# Mutations in a nanobody designed against a Vibrio PRD domain-containing protein

The target is a PRD domain-containing protein from Vibrio, and the sequence used here may represent a single domain of it.

Target sequence: MVETMKERMKMLLKAGVISQCAHNIALMATEALEKEWVVDIQSDQVQMAMTHFARAIDRIQLGNEISEGLDSEIFAEIKEDECYPLIQAMNKKLCDFTKIETIPDAENSFFISNLYAMYLERT

The site is mostly helical. It includes target residues D44 to R59, I74 to I78 and F110 to E121, with further contributions from R8 and L12 and from the loop residues V17, I66 and D71. The binder is a 113-residue nanobody (VHH) that meets this surface with its three CDR loops and part of its framework.

Starting design: EVQLVESGGGVVQPGGSLRLSCVASRISSGLVYAAWYRQTPGNQRDWLATIDYLGFAIYADSVKGRFTVSRDNAKNTVYLQMNSLRPEDTALYYCRDGLRGYWGQGTLVTVSS

Residues are numbered sequentially along each chain, without an antibody numbering scheme. All structures and outcomes below are computed predictions, and none has been verified by measurement. Each design adds one mutation to the best design so far, initially the starting design, and is compared with it.

## D to I at position 52

The predicted effect of D to I at position 52 is strongly detrimental to binding, and the mutation is not kept. In CDR2, D52 lies against target M48 and forms a salt bridge with target R55. With isoleucine, the model cannot place the binder reliably, so no new contacts can be described. Loss of the negative charge facing R55 is a plausible cause.

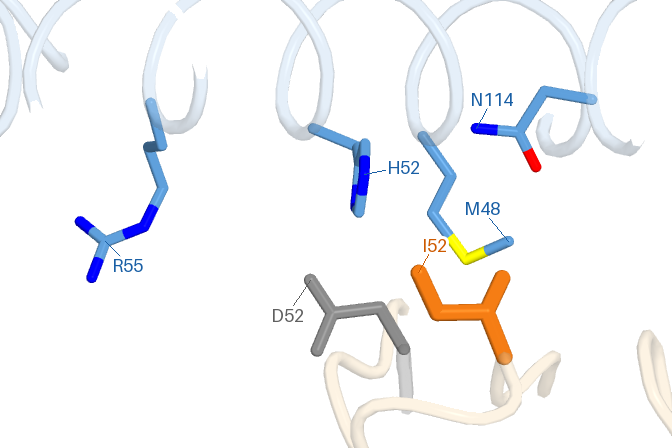
D to I at binder position 52, with the old side chain in gray, the new one in orange and target M48, H52, R55 and N114 in blue. Each close-up shows one of several predicted models, with close polar atoms joined by dashes; the discussion ignores those that don't recur across predictions.

## S to N at position 29

The variant with S to N at position 29 shows essentially no change in predicted affinity and is set aside. S29, in CDR1, only grazes target D71 and I74. Asparagine rests against both and forms a hydrogen bond with D71. The extra bond may simply replace one that these polar groups would otherwise make with water.

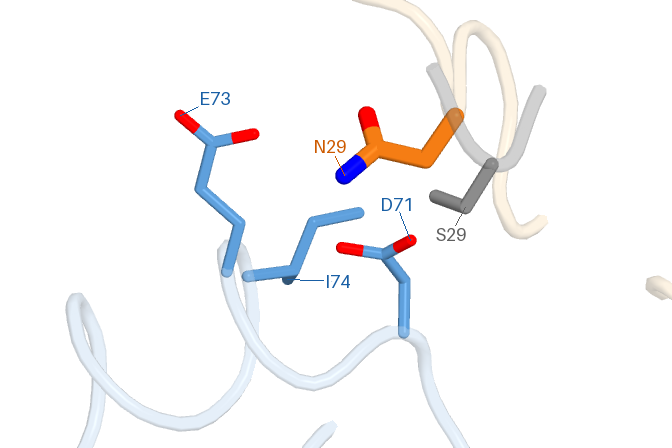
S to N at binder position 29, with target D71, E73 and I74.

## L to Y at position 99

Compared with the best design so far, L to Y at position 99 is predicted to reduce affinity, so leucine stays. L99, in CDR3, sits against target S113 and Y116. Tyrosine keeps Y116 but exchanges S113 for I74 and I78. Elsewhere, binder Y33 gains contact with target M48, and binder I58 loses target Q47. The ring may be too bulky for the space leucine occupies, shifting the binder slightly.

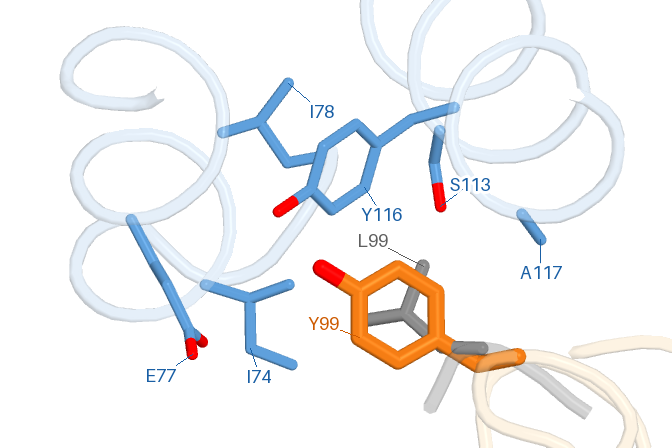
L to Y at binder position 99, with target I74, I78, S113 and Y116 among the residues shown.

## S to H at position 28

S to H at position 28 probably makes little difference to binding and is not retained. S28, in CDR1, makes only glancing contact with target D71 and E73. Histidine lies against E73, while the backbone hydrogen bond from binder G98 to target Q45 disappears. The changes may offset each other, or both may be minor.

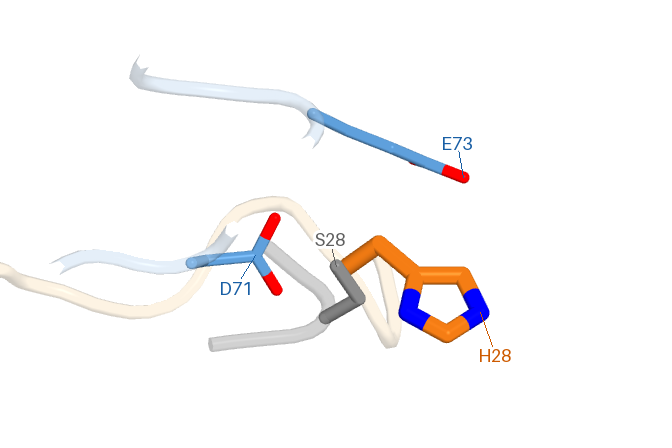
S to H at binder position 28, with target D71 and E73.

## I to P at position 27

In the model, I to P at position 27 looks neutral, and the starting design remains in place. I27, in CDR1, has no consistent contact with the target. Proline just brushes target I74, and the neighboring binder S28 settles against target E73. Together with the two other CDR1 mutations, this suggests a tolerant edge of the interface.

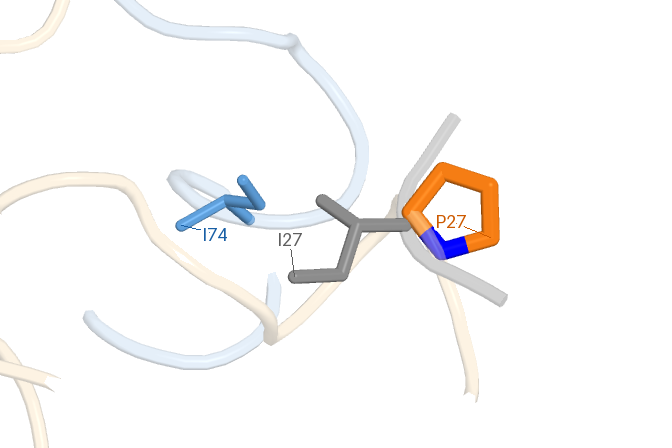
I to P at binder position 27, with target I74.

## R to S at position 96

The design carrying R to S at position 96 is predicted to underperform the best design so far and is dropped. R96, in CDR3, forms a salt bridge with target E121, whereas serine makes no lasting target contact. Serine has neither the reach nor the positive charge of arginine, which probably accounts for the loss.

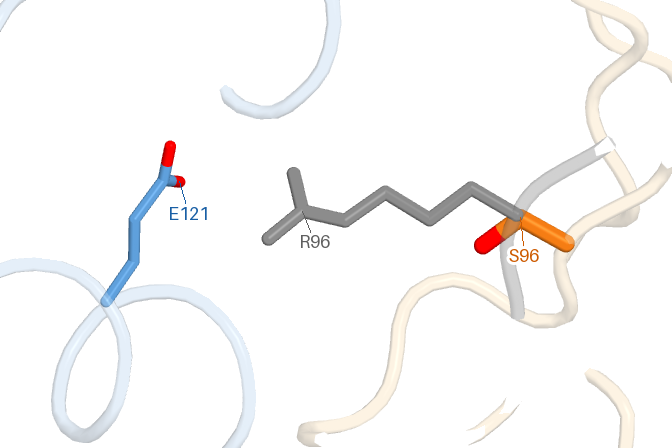
R to S at binder position 96, with target E121.

## R to T at position 100

The computed effect of R to T at position 100 on binding is detrimental, and arginine is retained. R100, also in CDR3, pairs with target E77 in a salt bridge. The short threonine side chain has no steady contact with the target. The likely cost is that an interaction is removed with nothing to replace it.

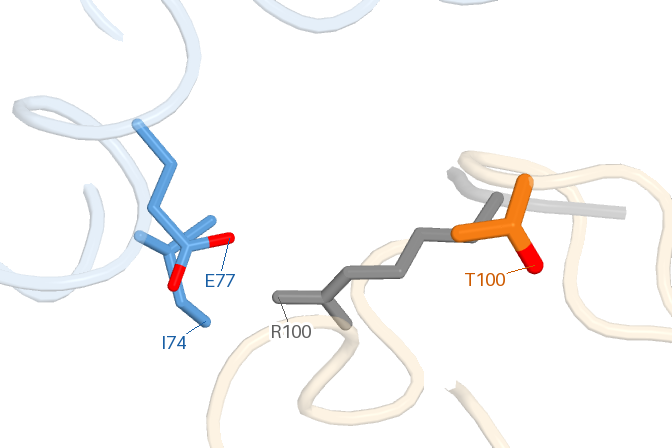
R to T at binder position 100, with target I74 and E77.

## F to G at position 56

The variant with F to G at position 56 shows a loss in predicted affinity and is discarded. The ring of F56, in CDR2, rests on target V17, T51 and R55. Glycine gives up all of these and only skims target M48. Removing the side chain presumably uncovers a patch that suits a flat, nonpolar group.

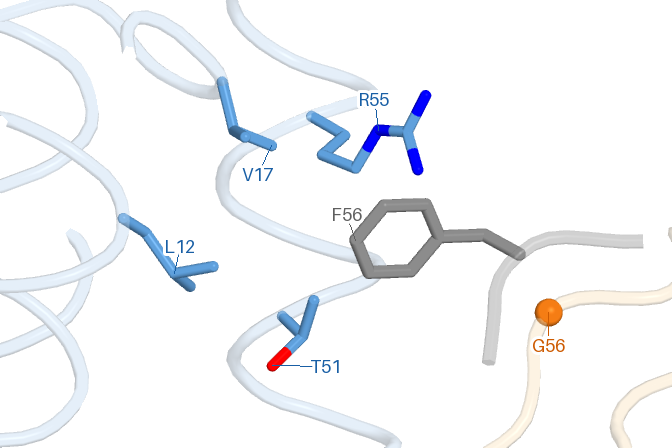
F to G at binder position 56, with target L12, V17, T51 and R55.

## F to Q at position 56

F to Q at position 56 is predicted to reduce affinity relative to the best design so far, and it is not kept. Glutamine still contacts target T51 and forms a hydrogen bond with R55, but loses V17. Elsewhere, binder Y33 gains a hydrogen bond to the backbone of target N114, and binder I58 meets target D44, while binder Y37 loses its hydrogen bond to D44. The new polar interactions apparently do not make up for these losses.

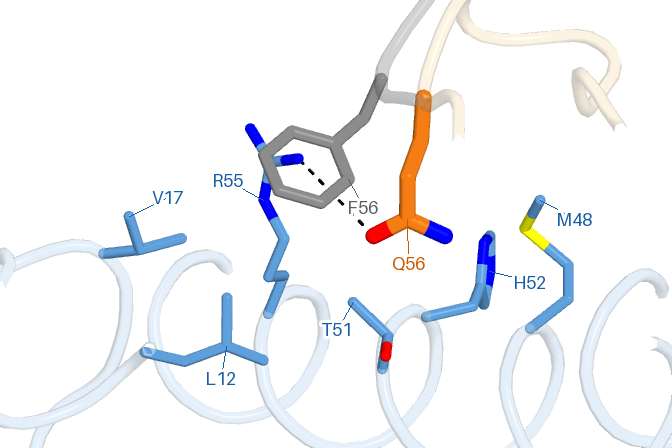
F to Q at binder position 56, with target V17, T51 and R55 among the residues shown.

## F to W at position 56

F to W at position 56 probably impairs binding, so phenylalanine stays. Tryptophan keeps target T51 and R55 and adds M48, but no longer contacts V17. Aromatic character alone is therefore not enough in the model. Glycine, glutamine and tryptophan all lose V17, which suggests that phenylalanine has the particular shape needed to span this patch.

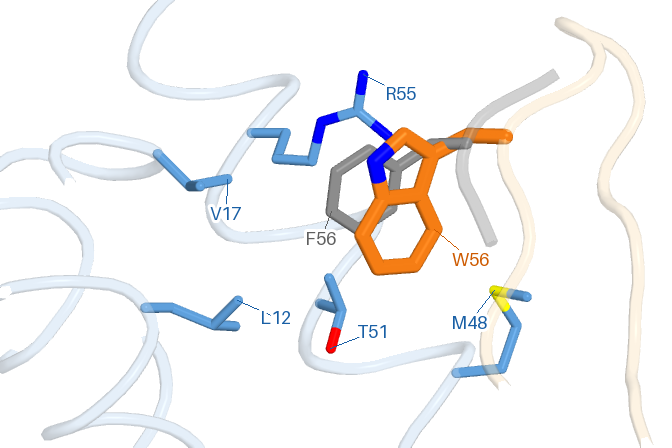
F to W at binder position 56, with target L12, V17, M48, T51 and R55.

## Y to N at position 53

In the model, Y to N at position 53 looks like an improvement, and this becomes the best design so far. Y53, in CDR2, lies against target F110. Asparagine preserves that contact and adds a hydrogen bond to target H52. The short amide seems well placed to meet the histidine, and the large ring is not needed to reach F110. Subsequent designs carry N53.

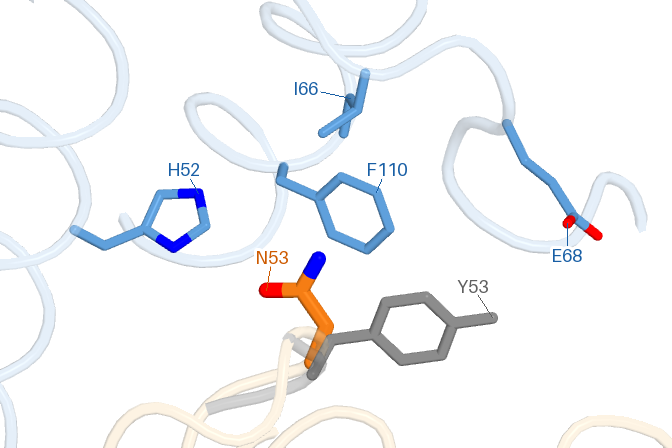
Y to N at binder position 53, with target H52, I66, E68 and F110.

## L to W at position 99

The design with L to W at position 99 is predicted to fall far below the best design so far and is dropped. In the N53 background, L99 rests on target S113. Tryptophan instead contacts target I74, I78 and Y116, as tyrosine does. Binder V32 loses target L70 and F110, and binder Y33 loses its hydrogen bond to the F110 backbone while gaining contact with target Q45. Both aromatic replacements leave S113, and the larger ring appears to dislodge CDR1 as well.

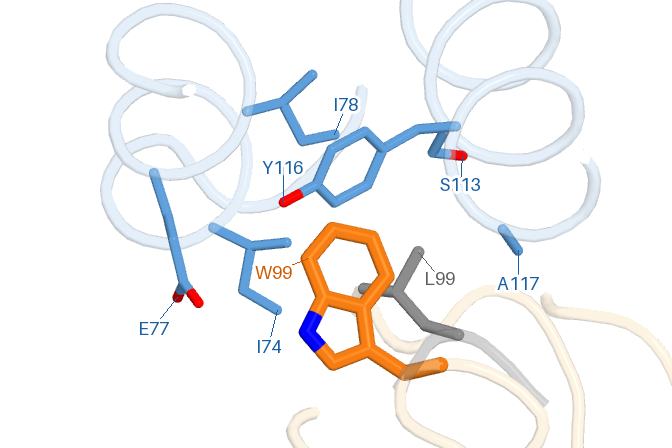
L to W at binder position 99, with target I74, I78, S113 and Y116 among the residues shown.

## Y to L at position 33

The predicted effect of Y to L at position 33 is strongly detrimental, and the mutation is not kept. In the best design so far, Y33 of CDR1 forms hydrogen bonds with target S113 and the backbone of F110, and lies against S113 and N114. Leucine makes only faint contact with target Q45, M48 and N114. The hydrogen bond between binder N53 and target H52 also disappears. Leucine thus seems to give up the tyrosine contacts without finding a firm seat of its own.

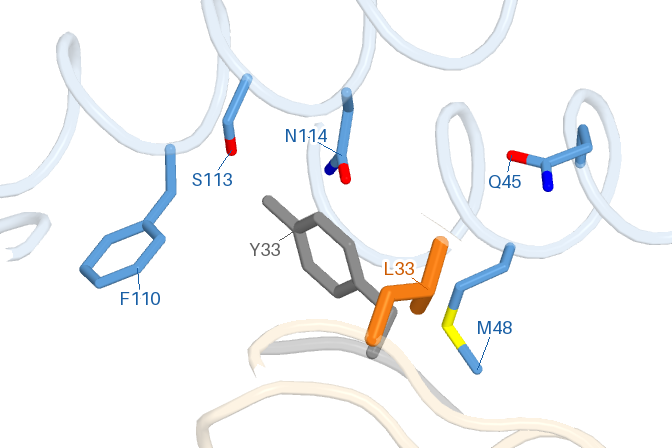
Y to L at binder position 33, with target Q45, M48, F110, S113 and N114.

## L to M at position 54

The variant with L to M at position 54 loses predicted affinity and is set aside. L54, in CDR2, sits against target I66. Methionine keeps that contact and also reaches target R59, so the contacts do not explain the loss. One possibility is that the flexible methionine costs more to hold in place than the branched leucine.

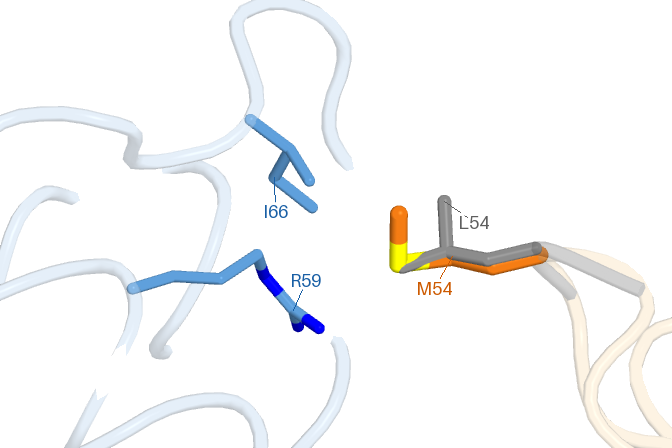
L to M at binder position 54, with target R59 and I66.

## I to F at position 58

Relative to the best design so far, I to F at position 58 is predicted to reduce affinity sharply, and isoleucine stays. I58, in CDR2, fits against target R8, Q47 and M48. Phenylalanine retains M48 and gains T51, but loses R8 and Q47. Elsewhere, binder S28 gains a hydrogen bond to target E73, and binder Y33 meets M48. The rigid ring probably cannot occupy the space that isoleucine fills.

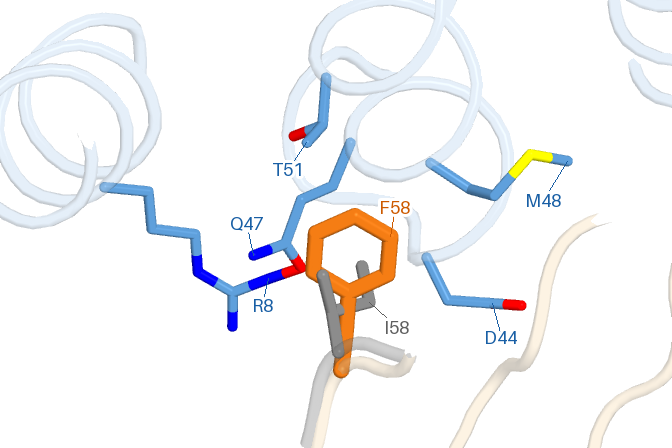
I to F at binder position 58, with target R8, D44, Q47, M48 and T51.

## G to Q at position 98

G to Q at position 98 probably impairs binding and is not retained. G98, in CDR3, forms a backbone hydrogen bond with target Q45. Glutamine keeps it and adds a hydrogen bond to target D44, so the contacts alone do not account for the result. Glycine allows backbone angles that other residues disfavor, and the loop may rely on this freedom.

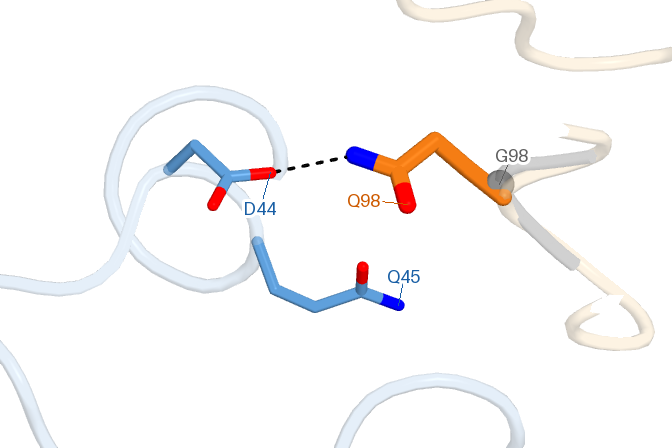
G to Q at binder position 98, with target D44 and Q45.

## Y to P at position 33

In the model, Y to P at position 33 looks like an improvement, and this becomes the best design so far. Proline gives up the tyrosine contacts with target F110, S113 and N114 and rests on target M48 instead. Binder R26 gains a salt bridge with target E77, and binder L99 regains target Y116, while binder V32 loses target L70.

The tyrosine hydrogen bonds are therefore dispensable in the model. Leucine also removes them, but it only grazes M48 and is accompanied by loss of the N53 hydrogen bond. Proline may succeed because its compact ring fits M48 and restrains the CDR1 backbone. Subsequent designs carry P33 and N53.

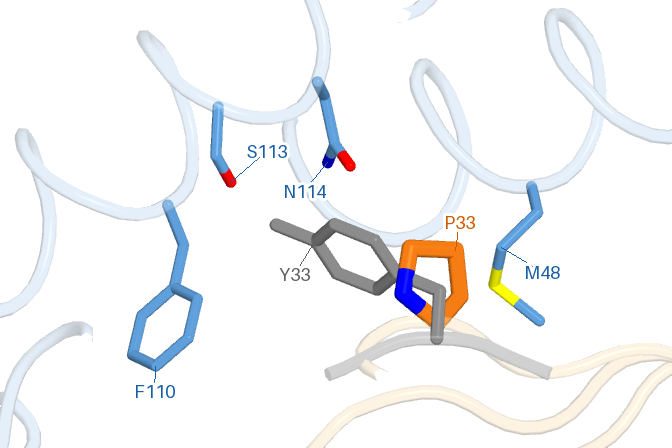
Y to P at binder position 33, with target M48, F110, S113 and N114.

## G to A at position 98

The design carrying G to A at position 98 is predicted to underperform the best design so far and is discarded. In this background, G98 only brushes target Q45 and A117. Alanine makes a backbone hydrogen bond with Q45, but binder R26 loses its salt bridge to target E77, binder V32 loses target F110, and binder P33 loses target M48. As with glutamine, adding a side chain may strain CDR3, here with consequences for CDR1.

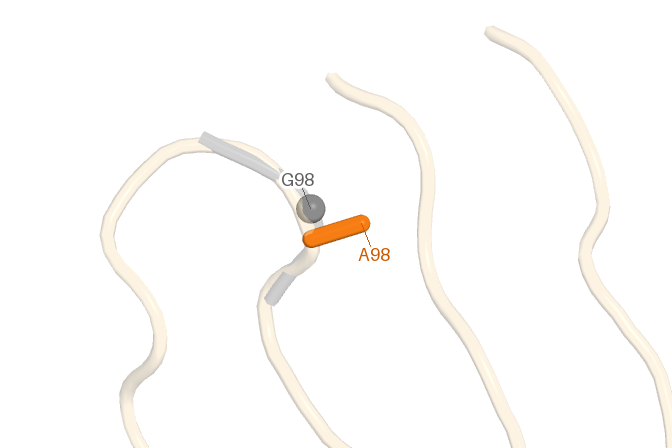
G to A at binder position 98, where no target residue is close enough to be drawn.

## R to F at position 100

The predicted effect of R to F at position 100 on binding is neutral, and arginine is retained. Phenylalanine replaces the salt bridge to target E77 with packing against target I74, E77 and Y116, while binder L99 loses Y116. Unlike threonine, the ring reaches the target, and its contacts appear to compensate for the missing charge. Binder R26, which pairs with E77 in the best design so far, may also make that charge less necessary.

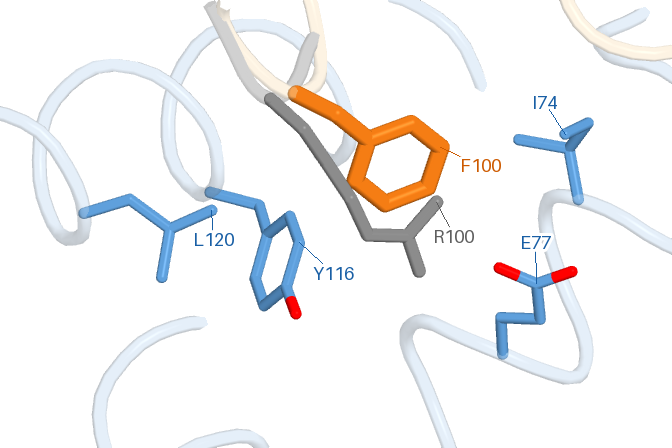
R to F at binder position 100, with target I74, E77, Y116 and L120.

## The final design

The best design overall carries Y to N at position 53 and Y to P at position 33. It is predicted to bind far better than the starting design, and its interface is modelled with confidence.

Final design: EVQLVESGGGVVQPGGSLRLSCVASRISSGLVPAAWYRQTPGNQRDWLATIDNLGFAIYADSVKGRFTVSRDNAKNTVYLQMNSLRPEDTALYYCRDGLRGYWGQGTLVTVSS

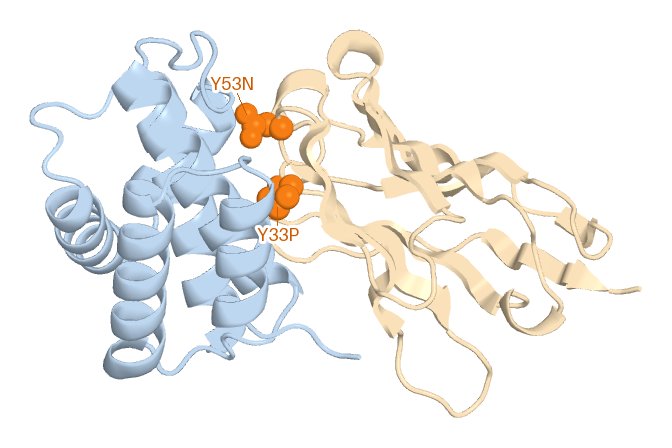
The whole final complex, with the target in pale blue, the binder in pale orange and the side chains that differ from the start as orange spheres.

## What the predictions favor against this target

The predictions favor a close fit to the helix bearing target M48, which contacts binder P33, T50, D52 and I58. In CDR2, they favor an acidic residue at position 52 facing target R55, and a short amide at 53 that bonds to target H52 while touching F110. The preferred nonpolar side chains are leucine at 54 against target I66, phenylalanine at 56 across V17, T51 and R55, and isoleucine at 58 against R8, Q47 and M48. In CDR1, proline is favored at 33, whereas positions 27 to 29 tolerate the mutations tried without benefit.

In CDR3, the predictions favor arginine at 96 opposite target E121, glycine at 98, and leucine at 99 against target S113 and Y116. Position 100 appears to need a side chain that reaches the surface around target E77, through either a salt bridge or aromatic packing. Binder R26 at target E77, V32 at target F110, and framework Y37 and W47 at target D44 complete the interface, although they are not varied here.

The mutations to avoid, according to the model, are loss of the charge at 52 or 96, a short side chain at 100, leucine at 33, methionine at 54, departures from phenylalanine at 56 or glycine at 98, and aromatic rings at 58 or 99. Added contacts alone are a poor guide, and the predictions favor side chains that fit while preserving the main interactions around them.